# Designing a minibinder for a clostridial FeS cluster biogenesis protein

The target is an FeS cluster biogenesis domain-containing protein from Clostridia.

Target sequence: MKVFAPESAINALKEIIADNQDKPNNVRVYFAGFACSGPNFALALDSEIEGEDVSCDVEGIHFIMNQDEFLTYGNVIIQEMPNRGFVVMVENMPSNGDGGGGCSGCSGGCDC

Starting minibinder: SRMMLRALIDWAEFMAQYFRENYGPEYARDIEEILEEMKRGYEYPVEEDKQMYRRFAAMARQKAERNAGMGLLMQFFQILAELLEDMANN

Predicted complex (target, then binder):
Amino acid sequence: MKVFAPESAINALKEIIADNQDKPNNVRVYFAGFACSGPNFALALDSEIEGEDVSCDVEGIHFIMNQDEFLTYGNVIIQEMPNRGFVVMVENMPSNGDGGGGCSGCSGGCDC
Amino acid sequence: SRMMLRALIDWAEFMAQYFRENYGPEYARDIEEILEEMKRGYEYPVEEDKQMYRRFAAMARQKAERNAGMGLLMQFFQILAELLEDMANN
């Protein structure tokens, strides 16, 4: 597992960890549902689950991700945006044919 | 806002470098094109801000369509367009 993040994103995460010392200090990358543009990923402070997570260290931050999600979506790219928080992308984002979203081919009830 | 445009410029610089290093320079070309336009607008504004953001968003949307075969690059341009559209409309 690799995580690509600029220094500004790393610094923002370090500040969050320092401000939340009552929580686990690992940054979990997780699948947060589907949008019309594809799978959506997010970040959280969480405990590592040995045997279920893959991990890496980047600039003193311990990132964790479910290993099945990592095998499906690959390495992680993180950016921090003012007034929006973090933008999280994965290297194996589905394109036109493998979006993983249910909207393509829906007969009804599927509004995006 | 000026802060958000700076952040988008920094993000595009990071992603261009990421694609140059991991996929090759041809994969960064579309990013570098919009990056240069955003940097010019940031440093030498000649348009009204919302009009400028709409122009950049349209460029990003076109580049997302051009790169629909590569999901990460397409998603980058889609998110960039959404952020620029928000800046233009709010």
């Amino acid at each position: 597992m690799k995580v690509f993040a600029p220094e500004s994103a790393i610094n923002a995460l370090k500040e969050i960890i320092a401000d939340n010392q009552d929580k686990p200090n690992n940054v979990r990358v997780y699948f947060a549902g589907f949008a019309c543009s594809g799978p959506n990923f997010a970040l959280a402070l969480d405990s590592e689950i040995e045997g279920e997570d893959v991990s890496c260290d980047v600039e003193g931050i311990h990132f964790i991700m479910n290993q099945d999600e990592f095998l499906t979506y690959g390495n992680v790219i993180i950016q921090e945006m003012p007034n929006r928080g973090f933008v999280v992308m994965v290297e194996n984002m589905p394109s036109n044919g493998d979006g993983g979203g249910g909207c393509s081919g829906c007969s009804g009830g599927c509004d995006c | 806002s000026r802060m958000m445009l700076r952040a988008l410029i920094d993000w595009a610089e990071f992603m261009a470098q990421y694609f140059r290093e991991n996929y090759g320079p041809e994969y960064a070309r579309d990013i570098e094109e919009i990056l240069e336009e955003m940097k010019r607008g940031y440093e030498y504004p000649v348009e009204e801000d919302k009009q400028m953001y709409r122009r950049f968003a349209a460029m990003a949307r076109q580049k997302a369509e051009r790169n629909a075969g590569m999901g990460l690059l397409m998603q980058f341009f889609q998110i960039l367009a959404e952020l620029l559209e928000d800046m233009a409309n709010n």

Every structure and effect described here is computed, and none comes from a measurement.

## The contact faces of helices 1 and 4

The first trial combines A68S, in a binder loop, with I79L, in helix 4. Predicted binding is unchanged. Serine, like alanine, only grazes the target around S95. I79 lies against target V87 and M89, whereas leucine keeps only M89, which is apparently enough for a similarly hydrophobic side chain. The starting design remains the parent sequence, the one each trial builds on and is compared with.

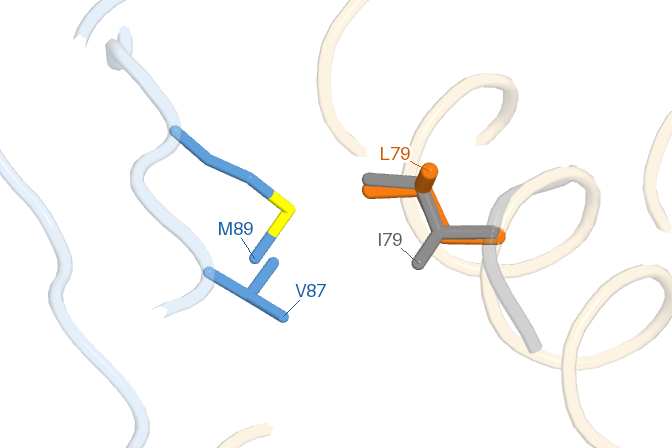
I79L, with the old side chain in gray, the new one in orange, and target V87 and M89 in blue. Throughout, dashed lines are the polar contacts of just the one model drawn; the discussion ignores those that don't recur across predictions.

F14Y, in helix 1, is predicted to be tolerated, with no gain, and is not kept. The phenylalanine rests on target F4, A5 and P6. Tyrosine gives up F4 but hydrogen-bonds to the backbone of A5, while binder Q75 loses target M89. These effects may roughly cancel.

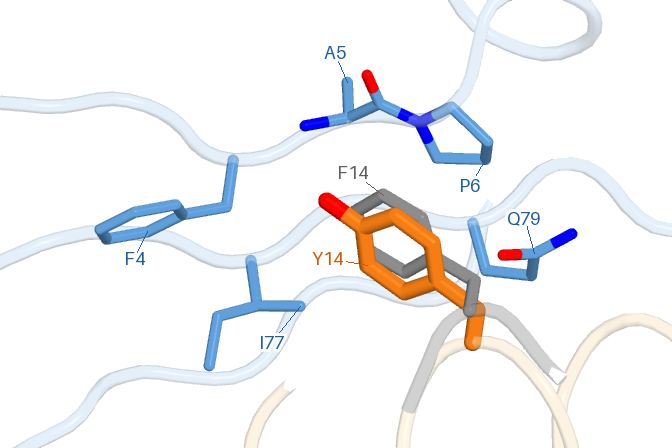
F14Y beside target F4, A5 and P6.

Making L72A and F76V together in helix 4 brings a large predicted loss, and both are dropped. L72 sits against target I77 and M89, while alanine only skims the surface. Valine at 76 makes fuller contact with M89 than phenylalanine does, but binder W11 loses target V87 and M89. Shrinking both side chains may unsettle the hydrophobic packing, though this trial cannot divide the blame.

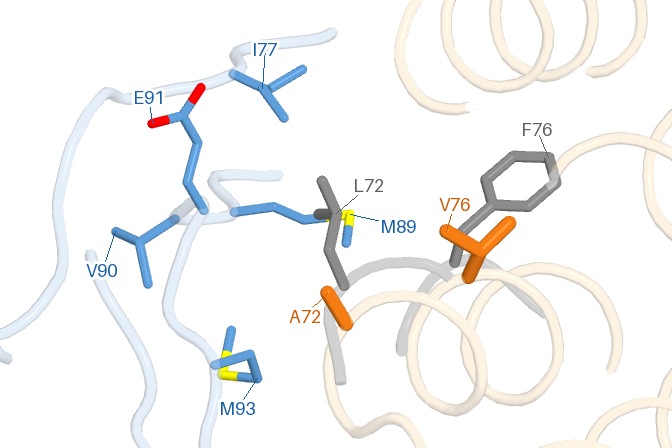
L72A and F76V with target I77, M89, V90, E91 and M93.

With L72M, computed binding goes down. Methionine keeps target I77 but exchanges M89 for E91, and binder L83 gains target M81. The branched leucine probably fits between I77 and M89 better than a flexible chain does, and it stays.

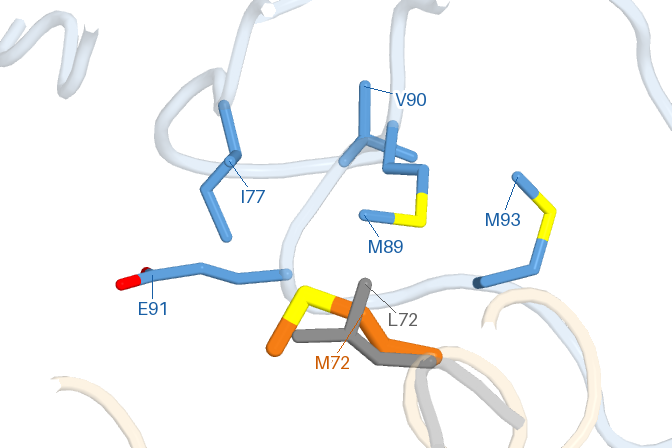
L72M near target I77, M89 and E91.

Back in the loop, A68N leaves predicted binding about the same and is not adopted. Alanine brushes target S95 and N96, and asparagine brushes only S95, so neither appears to contribute much.

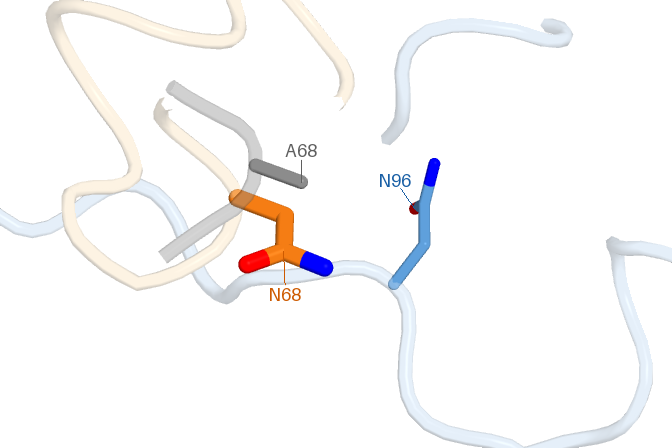
A68N next to target N96.

## Around target F4, I77 and M89

Y18F, in helix 1, is predicted to be advantageous. Both rings contact target F4, I77 and E91. Removing the hydroxyl removes a hydrogen bond to E91, but binder Y23 now forms one with that glutamate. A plausible reading is that phenylalanine suits the nonpolar F4 and I77 while E91 still has a polar partner. Y18F enters the parent sequence.

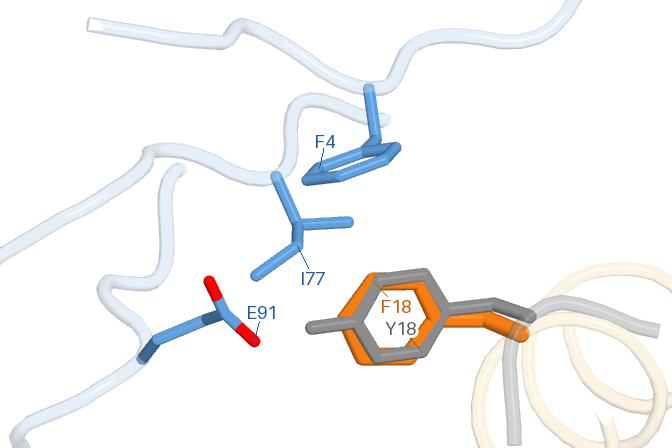
Y18F with target F4, I77 and E91.

At the same position, F18M gives lower predicted affinity. Methionine still reaches target F4 and I77 but not E91. Elsewhere, binder N22 gains target F4 and binder M3 loses target P82. A flat ring seems to cover this patch better than a thin chain, so F18 remains.

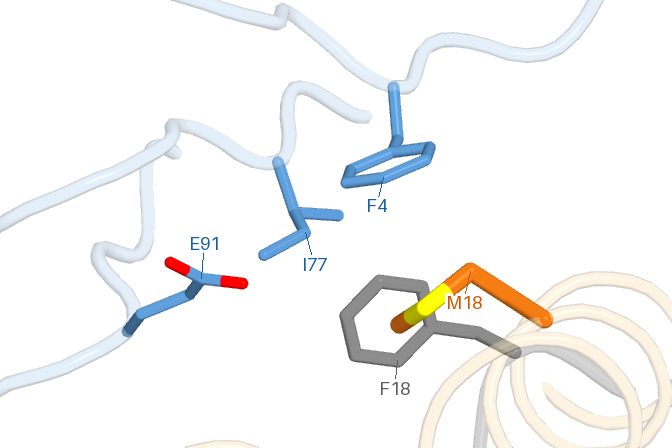
F18M with target F4, I77 and E91.

Pairing F18M with L72Y sharply reduces predicted binding. M18 again lacks the contact with target E91. Y72 retains leucine's target partners, now I77, M89 and E91, and adds V90 and N75, with a hydrogen bond to the N75 backbone. Because the loss exceeds that of F18M alone, the tyrosine probably adds a cost, perhaps through its bulk. Neither change is kept.

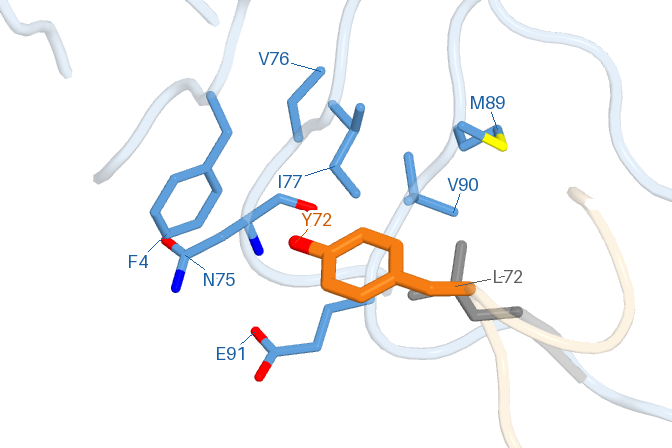
L72Y among target N75, I77, M89, V90 and E91.

L72F on its own is predicted to be damaging. The ring adds target N75, V76 and V90 to leucine's contacts, and binder M74 and Q75 also gain interactions. Helix 1, however, loses some: M3 with target P82, F14 with target F4, and F18 with target E91. A large group here may shift how the whole binder sits. Leucine is retained.

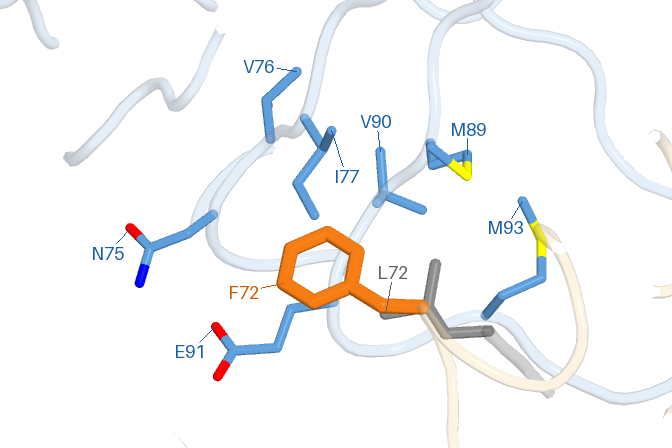
L72F among target N75, V76, I77, M89, V90 and E91.

W11L, in helix 1, leaves predicted affinity essentially level. Tryptophan spans target Q79, M81, V87 and M89, while leucine reaches only Q79 and M81. Neighbors may compensate, as binder A7, F14 and F76 pick up target M81, Q79 and M89, respectively. The parent sequence keeps W11.

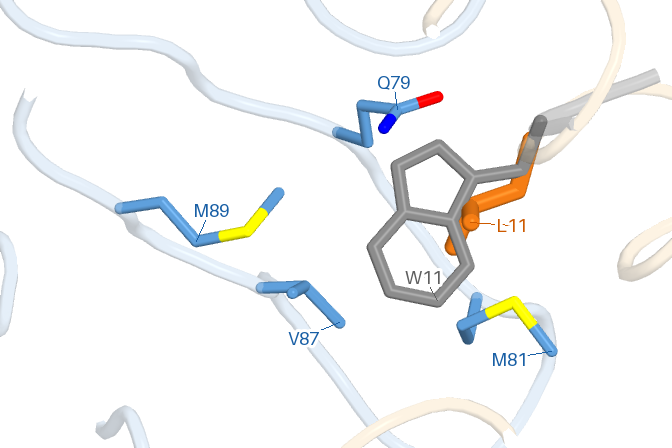
W11L facing target Q79, M81, V87 and M89.

## The target's N83 and P94 loops and the strand between

The next trial makes M4R in helix 1 and M74R in helix 4, and predicted binding is improved. Position 4 trades contact with target M81 for a light touch on N83, and binder M3 loses target P82. M74 only grazes target P94, whereas R74 hydrogen-bonds to its backbone. Long, polar side chains may suit these loops, but neither change can be credited separately. Both join the parent sequence.

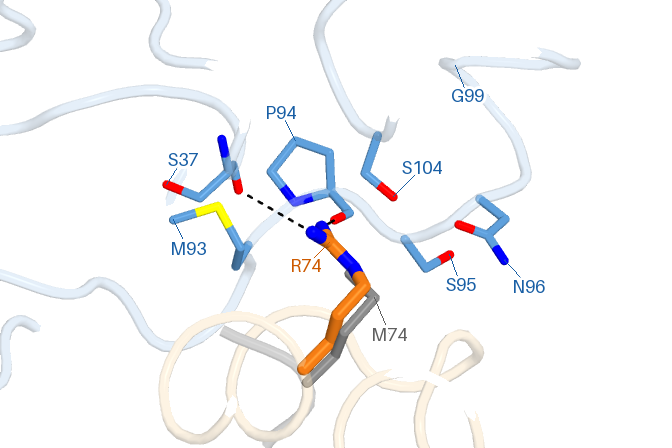
M74R near target M93, P94, S95 and N96.

I79N produces a predicted loss and is set aside. Isoleucine contacts target V87 and M89; asparagine keeps only V87, although binder F76 now meets M89. Leucine also gave up part of this patch in the first trial without a net penalty, so the likelier cost is placing a polar amide against nonpolar side chains.

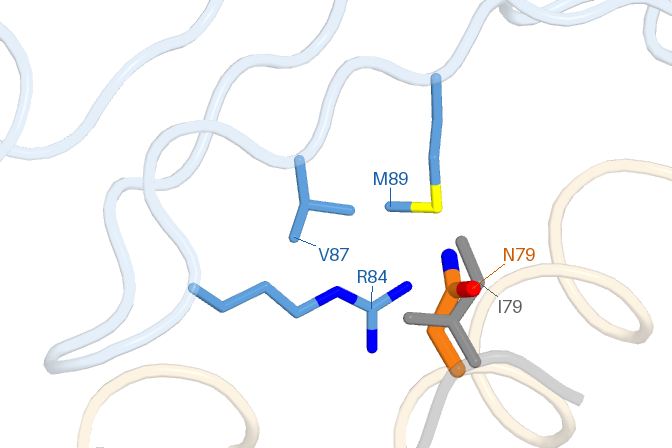
I79N with target R84, V87 and M89.

Computed binding goes down with R4A. Arginine only brushes target N83, and alanine has no consistent target contact. So slight a contact does not readily explain the result, though charge could matter. R4 stays.

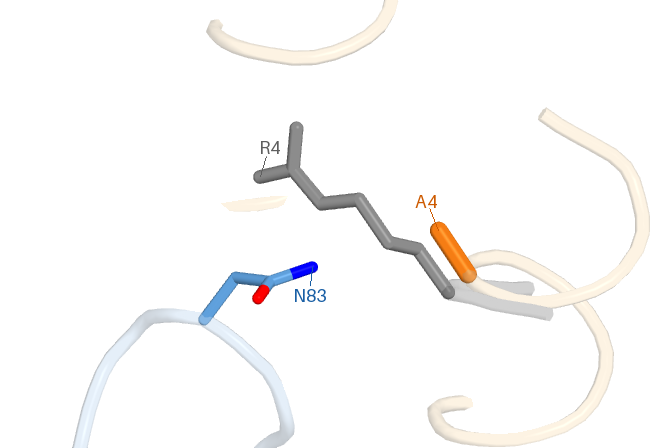
R4A beside target N83.

Q75H, in helix 4, yields a predicted gain and is carried forward. Glutamine lies against target M89 and M93, while histidine keeps only M93. Aromatic rings often pair well with methionine, which may help here, but the contacts alone do not account for the gain.

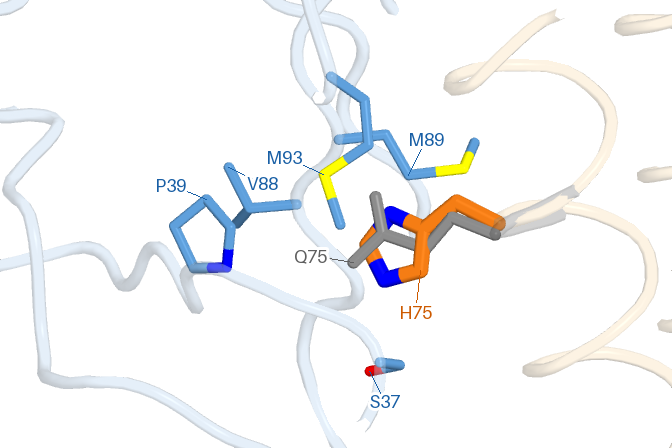
Q75H near target V88, M89 and M93.

## Helix 4 and the surface from target M81 to E91

F76V, now made alone, is predicted to be strongly damaging and is rejected. Both side chains touch target M89, while binder F14 moves from target F4 to Q79. Valine is smaller and branches next to the backbone, a shape that helices disfavor, so it may disturb the binder's own structure. This change could also have contributed to the earlier loss alongside L72A.

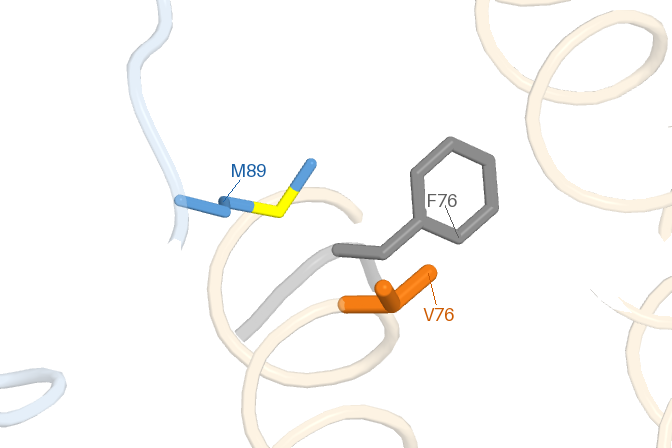
F76V against target M89.

Combining Y23F in helix 1 with L83F in helix 4 makes predicted affinity much lower. Without its hydroxyl, residue 23 loses the hydrogen bond to target E91 and all steady target contact. F83 meets target M81 and R84, just as leucine does. The missing hydrogen bond is a tempting explanation, but the extra bulk at 83 cannot be excluded. Both changes are discarded.

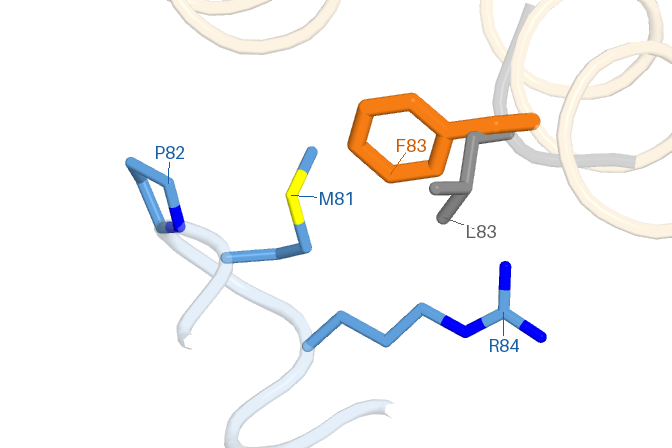
L83F with target M81, P82 and R84.

L72H sends computed binding steeply down. Histidine contacts target E91 and hydrogen-bonds to its backbone, but abandons I77 and M89. The new bond apparently cannot replace that hydrophobic packing, and the parent sequence keeps leucine.

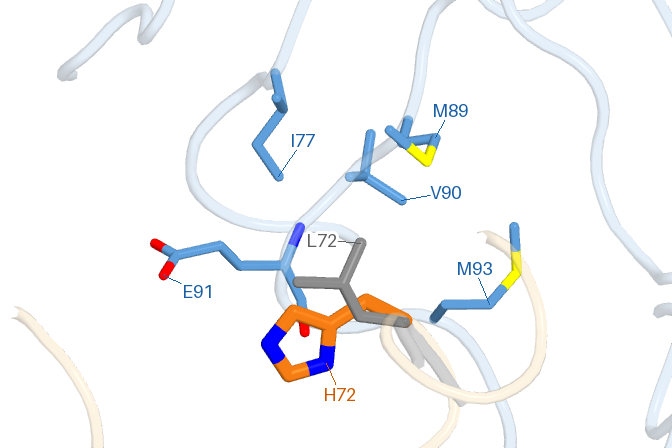
L72H near target I77, M89 and E91.

F76I causes a large predicted loss and is not kept. Isoleucine preserves the contact with target M89, yet binder L72 loses target E91 and binder I79 loses target V87, while binder F14 gains target Q79. As with valine, losing the ring or branching near the backbone may alter how helix 4 sits.

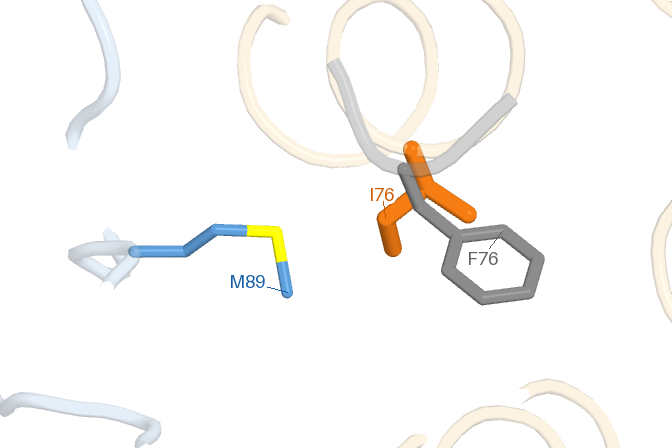
F76I against target M89.

## What this target wants from a binder

The best design carries M4R, Y18F, M74R and Q75H. Its predicted binding is much improved over the start, and its interface is modelled with confidence.

Final minibinder: SRMRLRALIDWAEFMAQFFRENYGPEYARDIEEILEEMKRGYEYPVEEDKQMYRRFAAMARQKAERNAGMGLLRHFFQILAELLEDMANN

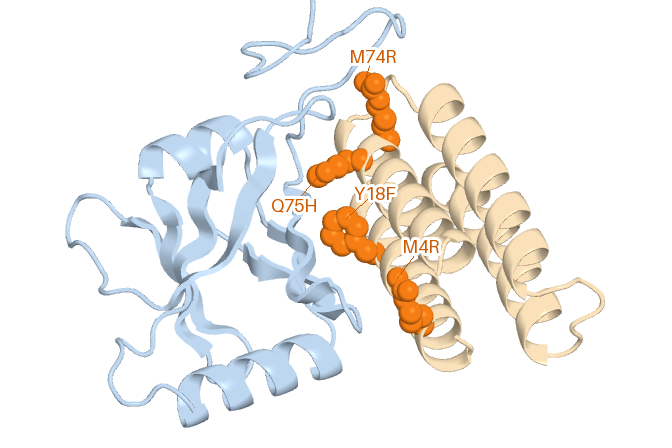
The whole final complex, with the target in pale blue, the binder in pale orange, and side chains that differ from the start as orange spheres.

The predictions favor a hydrophobic face, built from helices 1 and 4, covering target F4, I77, M81, V87 and M89. On helix 4, shape matters. Binder position 72 does best with leucine, position 76 with phenylalanine, and position 79 with a nonpolar side chain such as isoleucine or, apparently, leucine. On helix 1, phenylalanine is preferred at 18, while position 11 accepts tryptophan or leucine and position 14 accepts phenylalanine or tyrosine.

Around that face, the predictions favor histidine at binder position 75 against target M93, and the pair of arginines at 4 and 74 near the target's loops. They also support keeping binder Y23 as a hydrogen-bond partner for target E91 and binder L83 against target M81 and R84, although those positions were only changed together.

The changes to avoid are aromatic residues or methionine at 72, valine or isoleucine at 76, asparagine at 79, methionine at 18 and alanine at 4. At position 72 especially, extra contacts or a new hydrogen bond do not make up for losing leucine's modelled fit against target I77 and M89.